# A nanobody on the helical face of an anti-sigma factor antagonist

An arginine stands on one of the helices of this target, an anti-sigma factor antagonist from Micromonosporaceae. Its side chain offers a binder both a positively charged tip and a long aliphatic stem. The binder is a nanobody, and its residues are numbered sequentially along the chain, not by an antibody scheme. All structures and effects on binding described here come from computation, not experiment.

Target sequence: MDNAPAAQGRPRLRIAVEKVGPDEVTVSVRGELDLATADQLRSAISALLNRGAVTCIGLDLRGLDFIDSTGIGTLVVAQRICQQVGVKLRLTAVNAFAARILGVVGVDDSLGLPPAHPDTVDLVGVD

Starting nanobody: QVQLVESGGGLVQPGRSLRLSCAASGYSGTILLMAWYRQAPGKQRELVASIVSPRYIKYADSVKGRFTISRDNGKNTVYLQMNSLKPEDTAVYYCNVDYPPYWGQGTQVTVSS

Co-folded model of the target and the binder:
Amino acid sequence: MDNAPAAQGRPRLRIAVEKVGPDEVTVSVRGELDLATADQLRSAISALLNRGAVTCIGLDLRGLDFIDSTGIGTLVVAQRICQQVGVKLRLTAVNAFAARILGVVGVDDSLGLPPAHPDTVDLVGVD
Amino acid sequence: QVQLVESGGGLVQPGRSLRLSCAASGYSGTILLMAWYRQAPGKQRELVASIVSPRYIKYADSVKGRFTISRDNGKNTVYLQMNSLKPEDTAVYYCNVDYPPYWGQGTQVTVSS
């Protein structure tokens, strides 16, 4: 279903979904989450919620390279919608970049930001 | 441009039914949540019902058991089946989608003997 690499040199967002329990999935997000790509994440979440029987969606942001205010808003709104319907949406993994950005804007509490691993909390430029 | 077009409102006697529909046109992205709100004269707008999917639906307590929300993802359309209507249900009903937030112009529902 994924298209060929972006012909115009624009990095693409890549979403992967893995079932990790009978009613739990992990959504892995790689690349850039911004105005141009945010719909891909909304589509992935919509598909999960339409399948039903999901009570927990884990977001794995270890591959996140960039996020702007639209991307942050998309995460916040998706969490709010999931909470309204009784589905937990929370971060299960982050890299140092994502942890810093989400912590600075104050959304880490609503998304359940996991504690930074002592050996993986390093400079943003490492990853 | 995104447009939400409500239809199905009208004047009905208490105890009767109406079915509202709202089609979202001009929107190419994914809509996670669709909802109906209502606003009676002199009151604040209130949520009536919201839907993400058939398994994830929320109703206001005042309409639970009488109203049913549904959606057709292929048409980006949300419906509100309103049964056992009461005068207290008289209001302008607004269609809403969540992020980007868009609102319809509203459709009048009047329940009066």

The arginine is the target's R42. In the starting complex, T30 of the binder's CDR1 lies against it, while L32 and L33 touch the target's I81. CDR2 meets target L49, N50 and V85, and CDR3 reaches target V77 and R80. Each design is made from the template, meaning the best design so far, and is compared with it.

## CDR2 and the end of the R42 helix

With P54E, predicted binding comes out much stronger than for the starting template. The proline in CDR2 has no lasting contact with the target, whereas the glutamate rests against target N50 and forms a hydrogen bond to it through the backbone. No salt bridge appears, so the benefit may come from releasing the proline's constraint on the loop more than from adding charge. The neighbors adjust too: binder S53 trades a hydrogen bond to the backbone of target L49 for one to S46, and binder R55 reaches N50. P54E is carried forward in the new template.

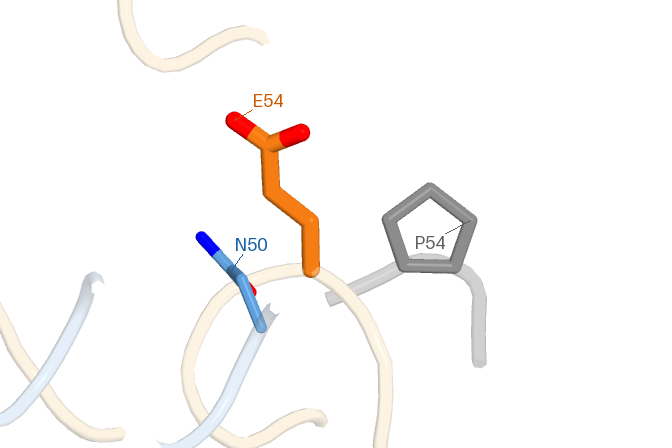
P54E beside target N50, with the earlier binder laid onto the new pose, the old side chain gray, the new one orange and target residues blue. These views use one predicted model apiece and draw its polar contacts as dashes; the description keeps to bonds found in a majority of the models.

Between the template and a design carrying E54T, R55L and D98I, the better predicted binder is the template, by far. In the template, E54 and R55 engage target N50, R55 also touches G52, and D98 in CDR3 lies against target V77. The variant cannot be placed on the target with confidence. Removing three charged side chains together leaves it unclear which substitution matters.

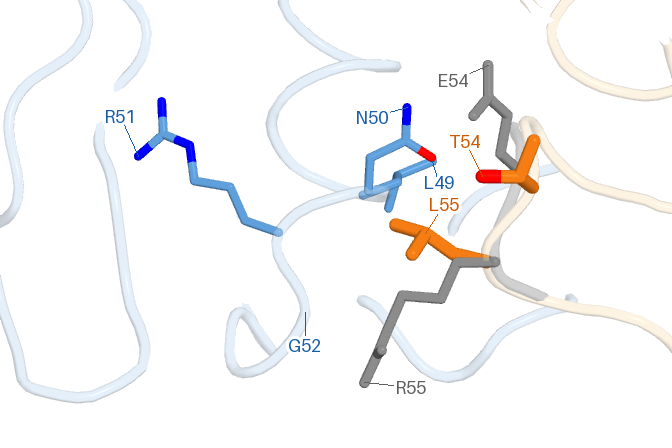
R55L and E54T near target L49, N50, R51 and G52, with the variant laid onto the template's pose.

Given R55G alone, the model expects greatly diminished binding and finds no dependable arrangement of the complex. The arginine lies across target N50 and G52, where the helix gives way to a loop. Glycine has no side chain to cover that surface, and its flexibility may also loosen CDR2.

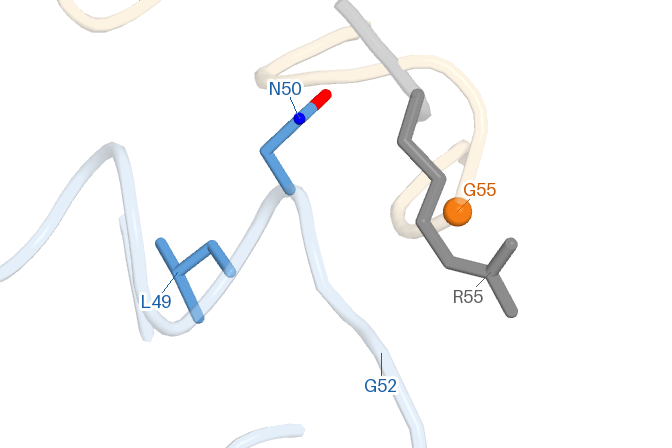
R55G near target L49, N50 and G52.

Under S53Y, the predicted affinity moves sharply downward, and the binder's position becomes uncertain. The small serine sits close to the helix, hydrogen bonding to target S46 and touching L49. A plausible inference is that there is no room here for an aromatic ring.

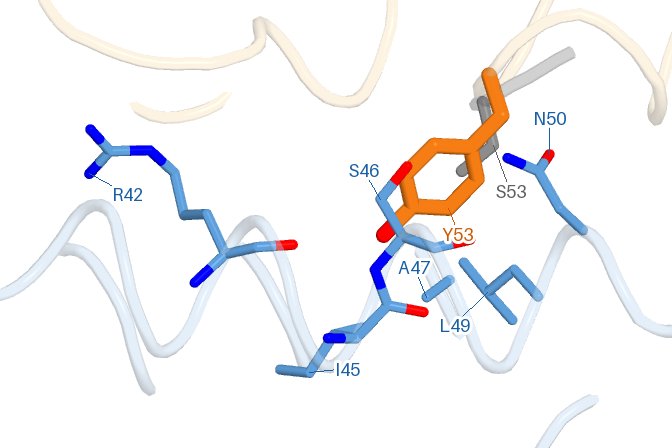
S53Y near target S46, L49 and N50, with the variant laid onto the template's pose.

## CDR1 and its neighbors across the helices

With T30I, V52S and S53L together, modelled binding is far weaker than for the template, and no reliable complex emerges. Binder T30 makes backbone hydrogen bonds to target D39 and R42 and also hydrogen bonds to S43. Isoleucine keeps its branched shape but lacks its hydroxyl. Meanwhile, V52S puts a polar group where valine meets the hydrophobic target residues I81 and V85, and S53L adds bulk beside S46. Any of these could contribute.

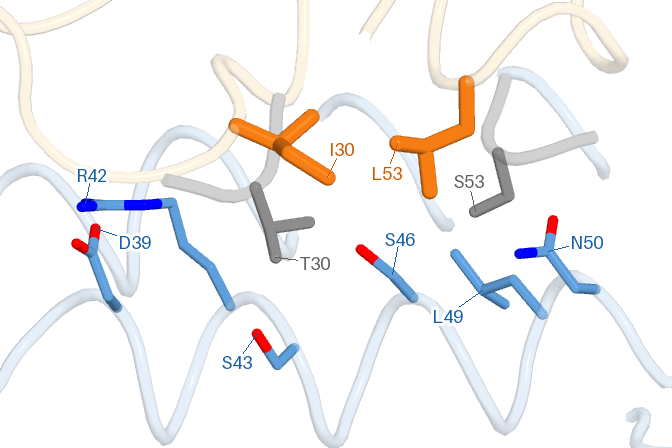
T30I and S53L near target D39, R42, S43, S46, L49 and N50.

Comparing the template with L32G, the prediction favors the template by a wide margin. The leucine spans the two helices, touching target S46 on one and A78 and I81 on the other. Glycine would leave that space empty, which probably explains why the variant has no well-defined position on the target.

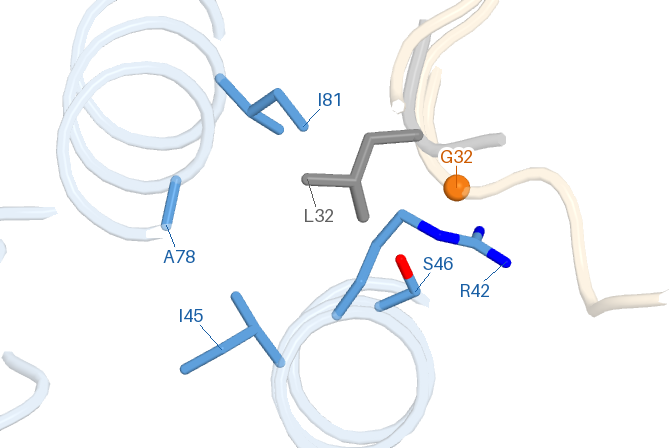
L32G near target R42, I45, S46, A78 and I81.

Given L33R, the model expects essentially unaltered binding. Leucine touches target I81, and arginine keeps that contact, presumably through its aliphatic stem, while adding a hydrogen bond to target Q84. The new bond brings no clear advantage, perhaps because water satisfies these polar groups about as well. The template keeps L33.

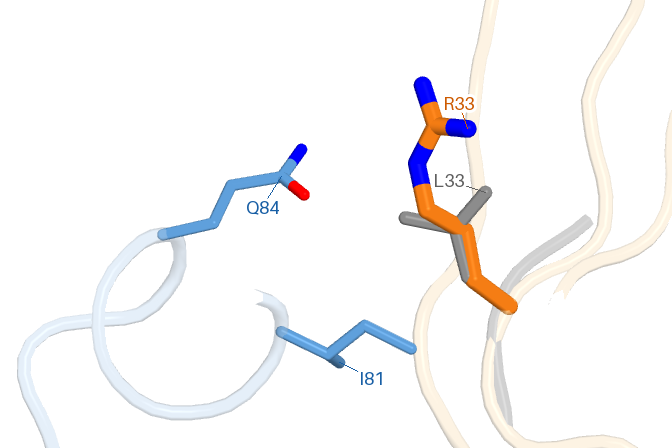
L33R beside target I81 and Q84.

Under G29F, T30S and P101L, the computed affinity falls steeply, and the model cannot settle on a complex. In the template, G29 only grazes target D39, and P101 in CDR3 has no persistent target contact. T30S keeps the hydroxyl but removes a methyl group from a residue lying against target R42 and S43. Both loops may also change shape, so the loss cannot be assigned to any one substitution.

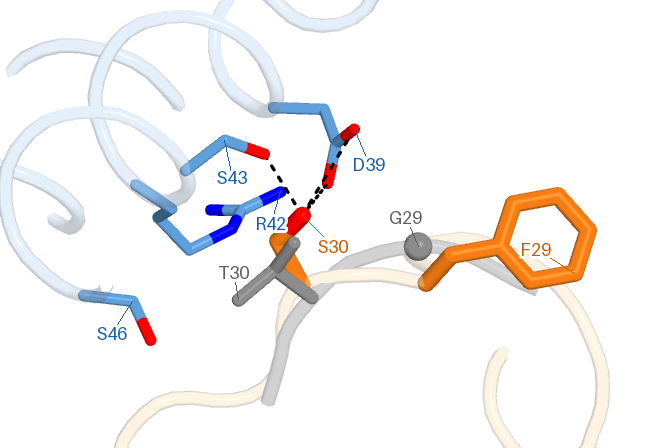
T30S and G29F near target D39, R42, S43 and S46.

With T30P, predicted binding is much weaker than for the template, again without a trustworthy placement. Proline has neither a hydroxyl nor a backbone amide hydrogen, and its ring restricts the main chain. It is probably a poor match for a position that hydrogen bonds to target D39 and R42 through the backbone and also bonds to S43.

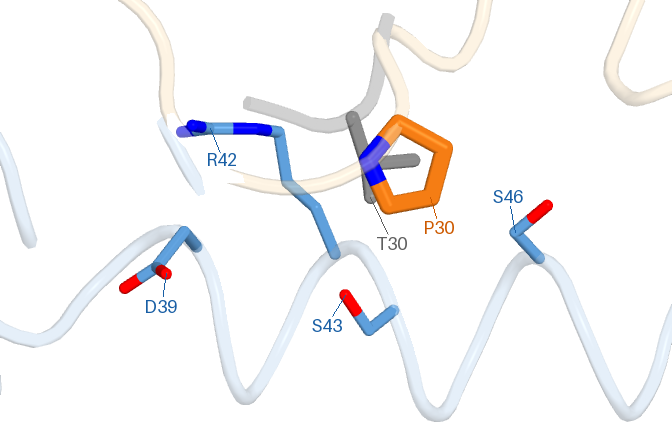
T30P near target D39, R42, S43 and S46.

## The flanking contacts of CDR2 and CDR3

Of the template and a design with S53E, Y56I and Y99S, the template is expected to be much the better binder. The variant's binding geometry is unresolved, so only the old contacts offer clues. Glutamate brings size and charge next to target S46 and L49, and isoleucine replaces a ring that covers target L49 and V85. Serine is unlikely to span the surface that Y99 touches, from target R42 to T70, G73 and V77. These effects cannot be separated here.

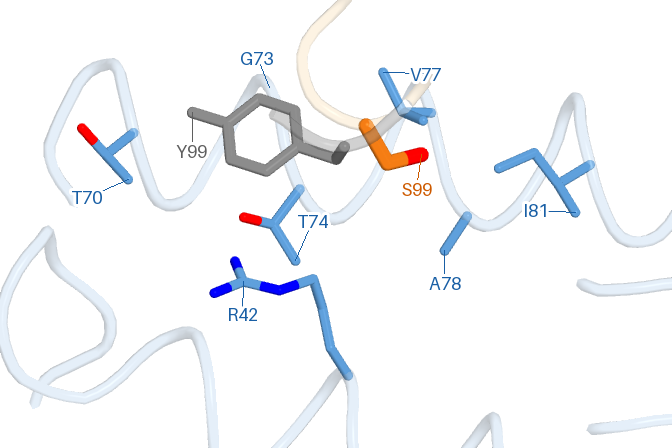
Y99S near target R42, T70, G73, V77 and I81, with the variant laid onto the template's pose.

Given S53L by itself, the model expects severely diminished binding and offers no convincing complex. Leucine might seem a good partner for target L49, but it is considerably larger than serine and cannot hydrogen bond to S46 through its side chain. Together with the tyrosine result, this suggests crowding. It also shows that S53L could suffice to explain the loss in the earlier combination with T30I and V52S.

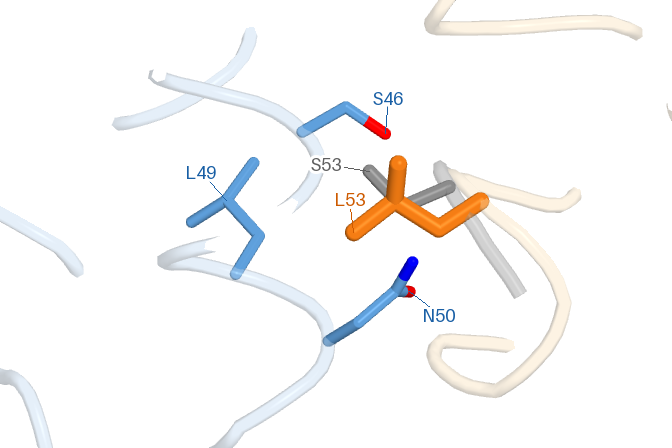
S53L near target S46, L49 and N50, with the variant laid onto the template's pose.

Under Y99F, the predicted affinity moves downward. Without its hydroxyl, the ring leaves target T70 and G73 and settles against I45, T74, A78 and I81, still touching R42 and V77. These hydrophobic contacts look attractive, but CDR1 changes as well: binder Y27 loses its hydrogen bond to R42, and T30 loses its backbone bonds to D39 and R42. The shifted ring apparently costs more in that polar network than it gains.

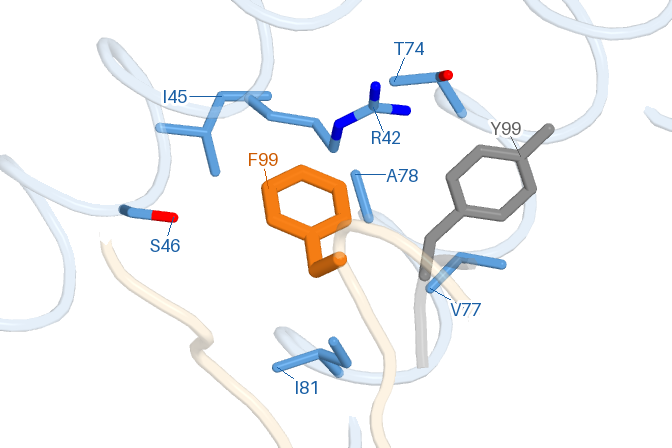
Y99F among target R42, I45, T74, V77, A78 and I81.

With T30M, V52L and E54K, computed binding comes out far below that of the template, and the binder is not reliably located. Methionine removes the hydroxyl near target S43, leucine enlarges the side chain against I81 and V85, and lysine reverses the charge beside N50. Lost hydrogen bonding, crowding and altered charge are all possible causes.

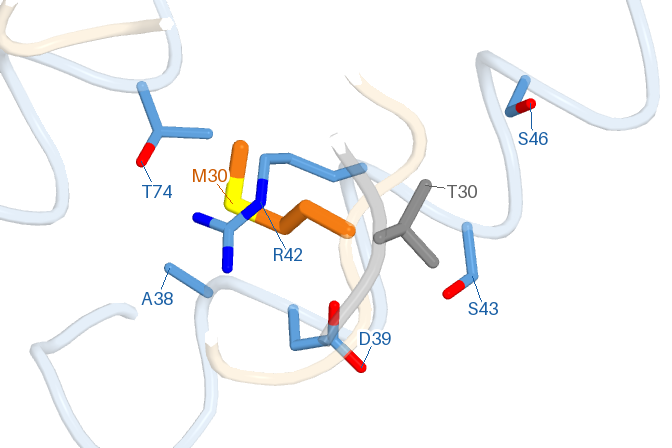
T30M near target D39, R42, S43 and S46, with the variant laid onto the template's pose.

Between the template and S53A, the better predicted binder is the variant. Alanine keeps the contact with target L49 and gives up the hydrogen bond to S46, so that bond is evidently dispensable. Since tyrosine and leucine both fare badly here, small size seems to be the main requirement. Alanine may also avoid the cost of stripping water from a hydroxyl. S53A joins P54E in the template.

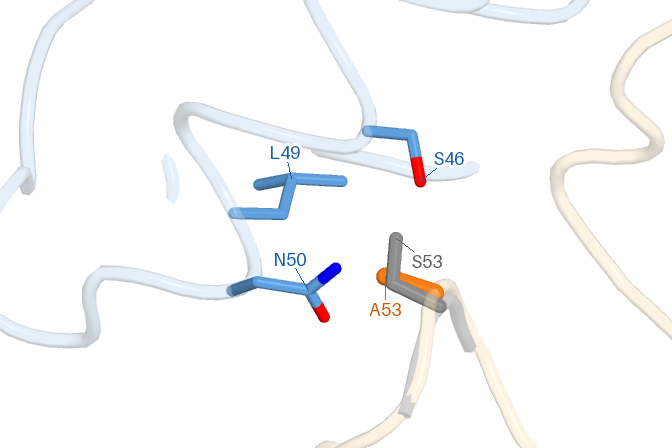
S53A beside target S46, L49 and N50.

## CDR1 and CDR3 around R42 and I81

Given T30L, the model expects diminished binding. Leucine retains the backbone hydrogen bond to target R42 and touches S46, but the bonds to D39 and S43 disappear. This polar stretch of helix appears to suit the compact, hydroxyl-bearing threonine better than a larger hydrocarbon. T30 stays.

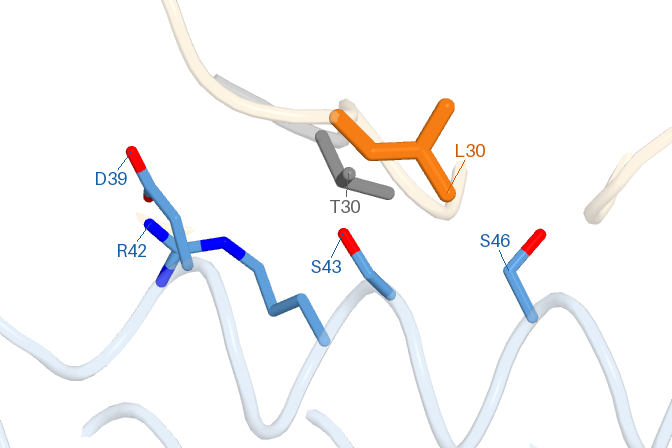
T30L near target D39, R42, S43 and S46.

Under G29F, Y99L and P100G, the predicted affinity moves upward. Where G29 only skims target D39, F29 lies against L35, A38, D39, R42 and T70. L99 leaves the tyrosine's site around R42 and T70 for target R80, I81 and Q84, and binder D98 gains a salt bridge to R42 and a contact with I81. A few contacts are lost, including that of binder A53 with target L49.

Position 100 has no stable target contact as either proline or glycine, though glycine may let CDR3 rearrange. The phenylalanine seems to take over some of the surface that the tyrosine vacates. Because G29F also occurs in the much poorer design with T30S and P101L, the gain can be credited only to the combination. All three substitutions enter the template.

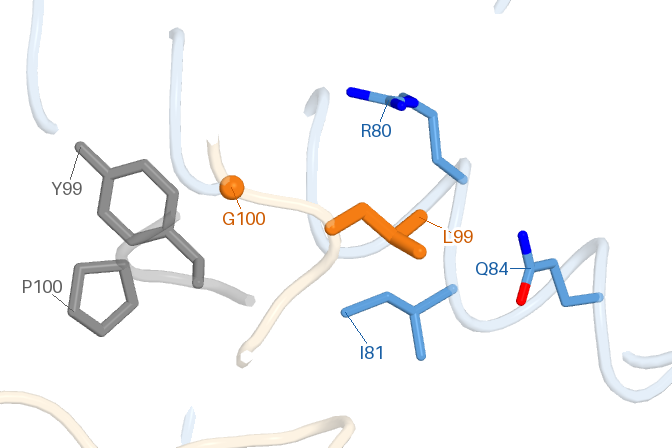
Y99L and P100G near target R80, I81 and Q84, with the earlier binder laid onto the new pose.

With L32N, predicted binding is much weaker than for this template. Asparagine forms a hydrogen bond to target S46 and still touches I81, but no longer reaches A78. Binder T30 also loses its close fit against R42, and L99 loses contact with I81. As with glycine, the likely problem is the removal of hydrophobic bulk between the helices, which the new hydrogen bond does not repay. L32 stays.

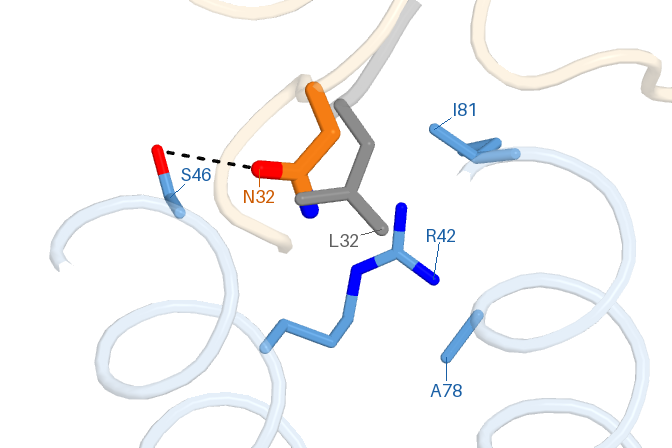
L32N near target R42, S46, A78 and I81.

## What the target wants from a binder

The best design overall carries G29F, S53A, P54E, Y99L and P100G. It is predicted to bind far better than the starting nanobody, with a confidently modelled interface.

Final nanobody: QVQLVESGGGLVQPGRSLRLSCAASGYSFTILLMAWYRQAPGKQRELVASIVAERYIKYADSVKGRFTISRDNGKNTVYLQMNSLKPEDTAVYYCNVDLGPYWGQGTQVTVSS

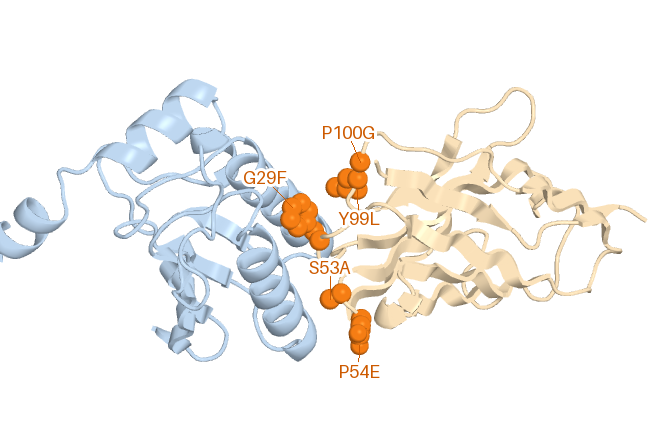
The whole final complex, with the target pale blue, the binder pale orange and side chains that differ from the start shown as orange spheres.

The predictions favor a hydrophobic center beside a polar network. At the center, binder L32 bridges target S46, A78 and I81, while L33, V52 and L99 also touch I81 and Y56 covers L49 and V85. Position 32 needs nonpolar bulk, whereas position 33 accepts arginine as well as leucine. Around target R42, the favored arrangement has threonine at binder position 30 bonding to D39, R42 and S43, supported by a hydrogen bond from Y27 and a salt bridge from D98. Phenylalanine at 29 is favored as part of a set with leucine at 99 and glycine at 100.

In CDR2, the predictions favor a small side chain at 53, glutamate over proline at 54, and arginine over glycine at 55, along target N50 to G52. They argue against bulk at 53, glycine or asparagine at 32, and proline or leucine at 30. They also discourage adding a hydrogen bond or hydrophobic contact when it comes at the expense of the fit between the helices or the network around R42.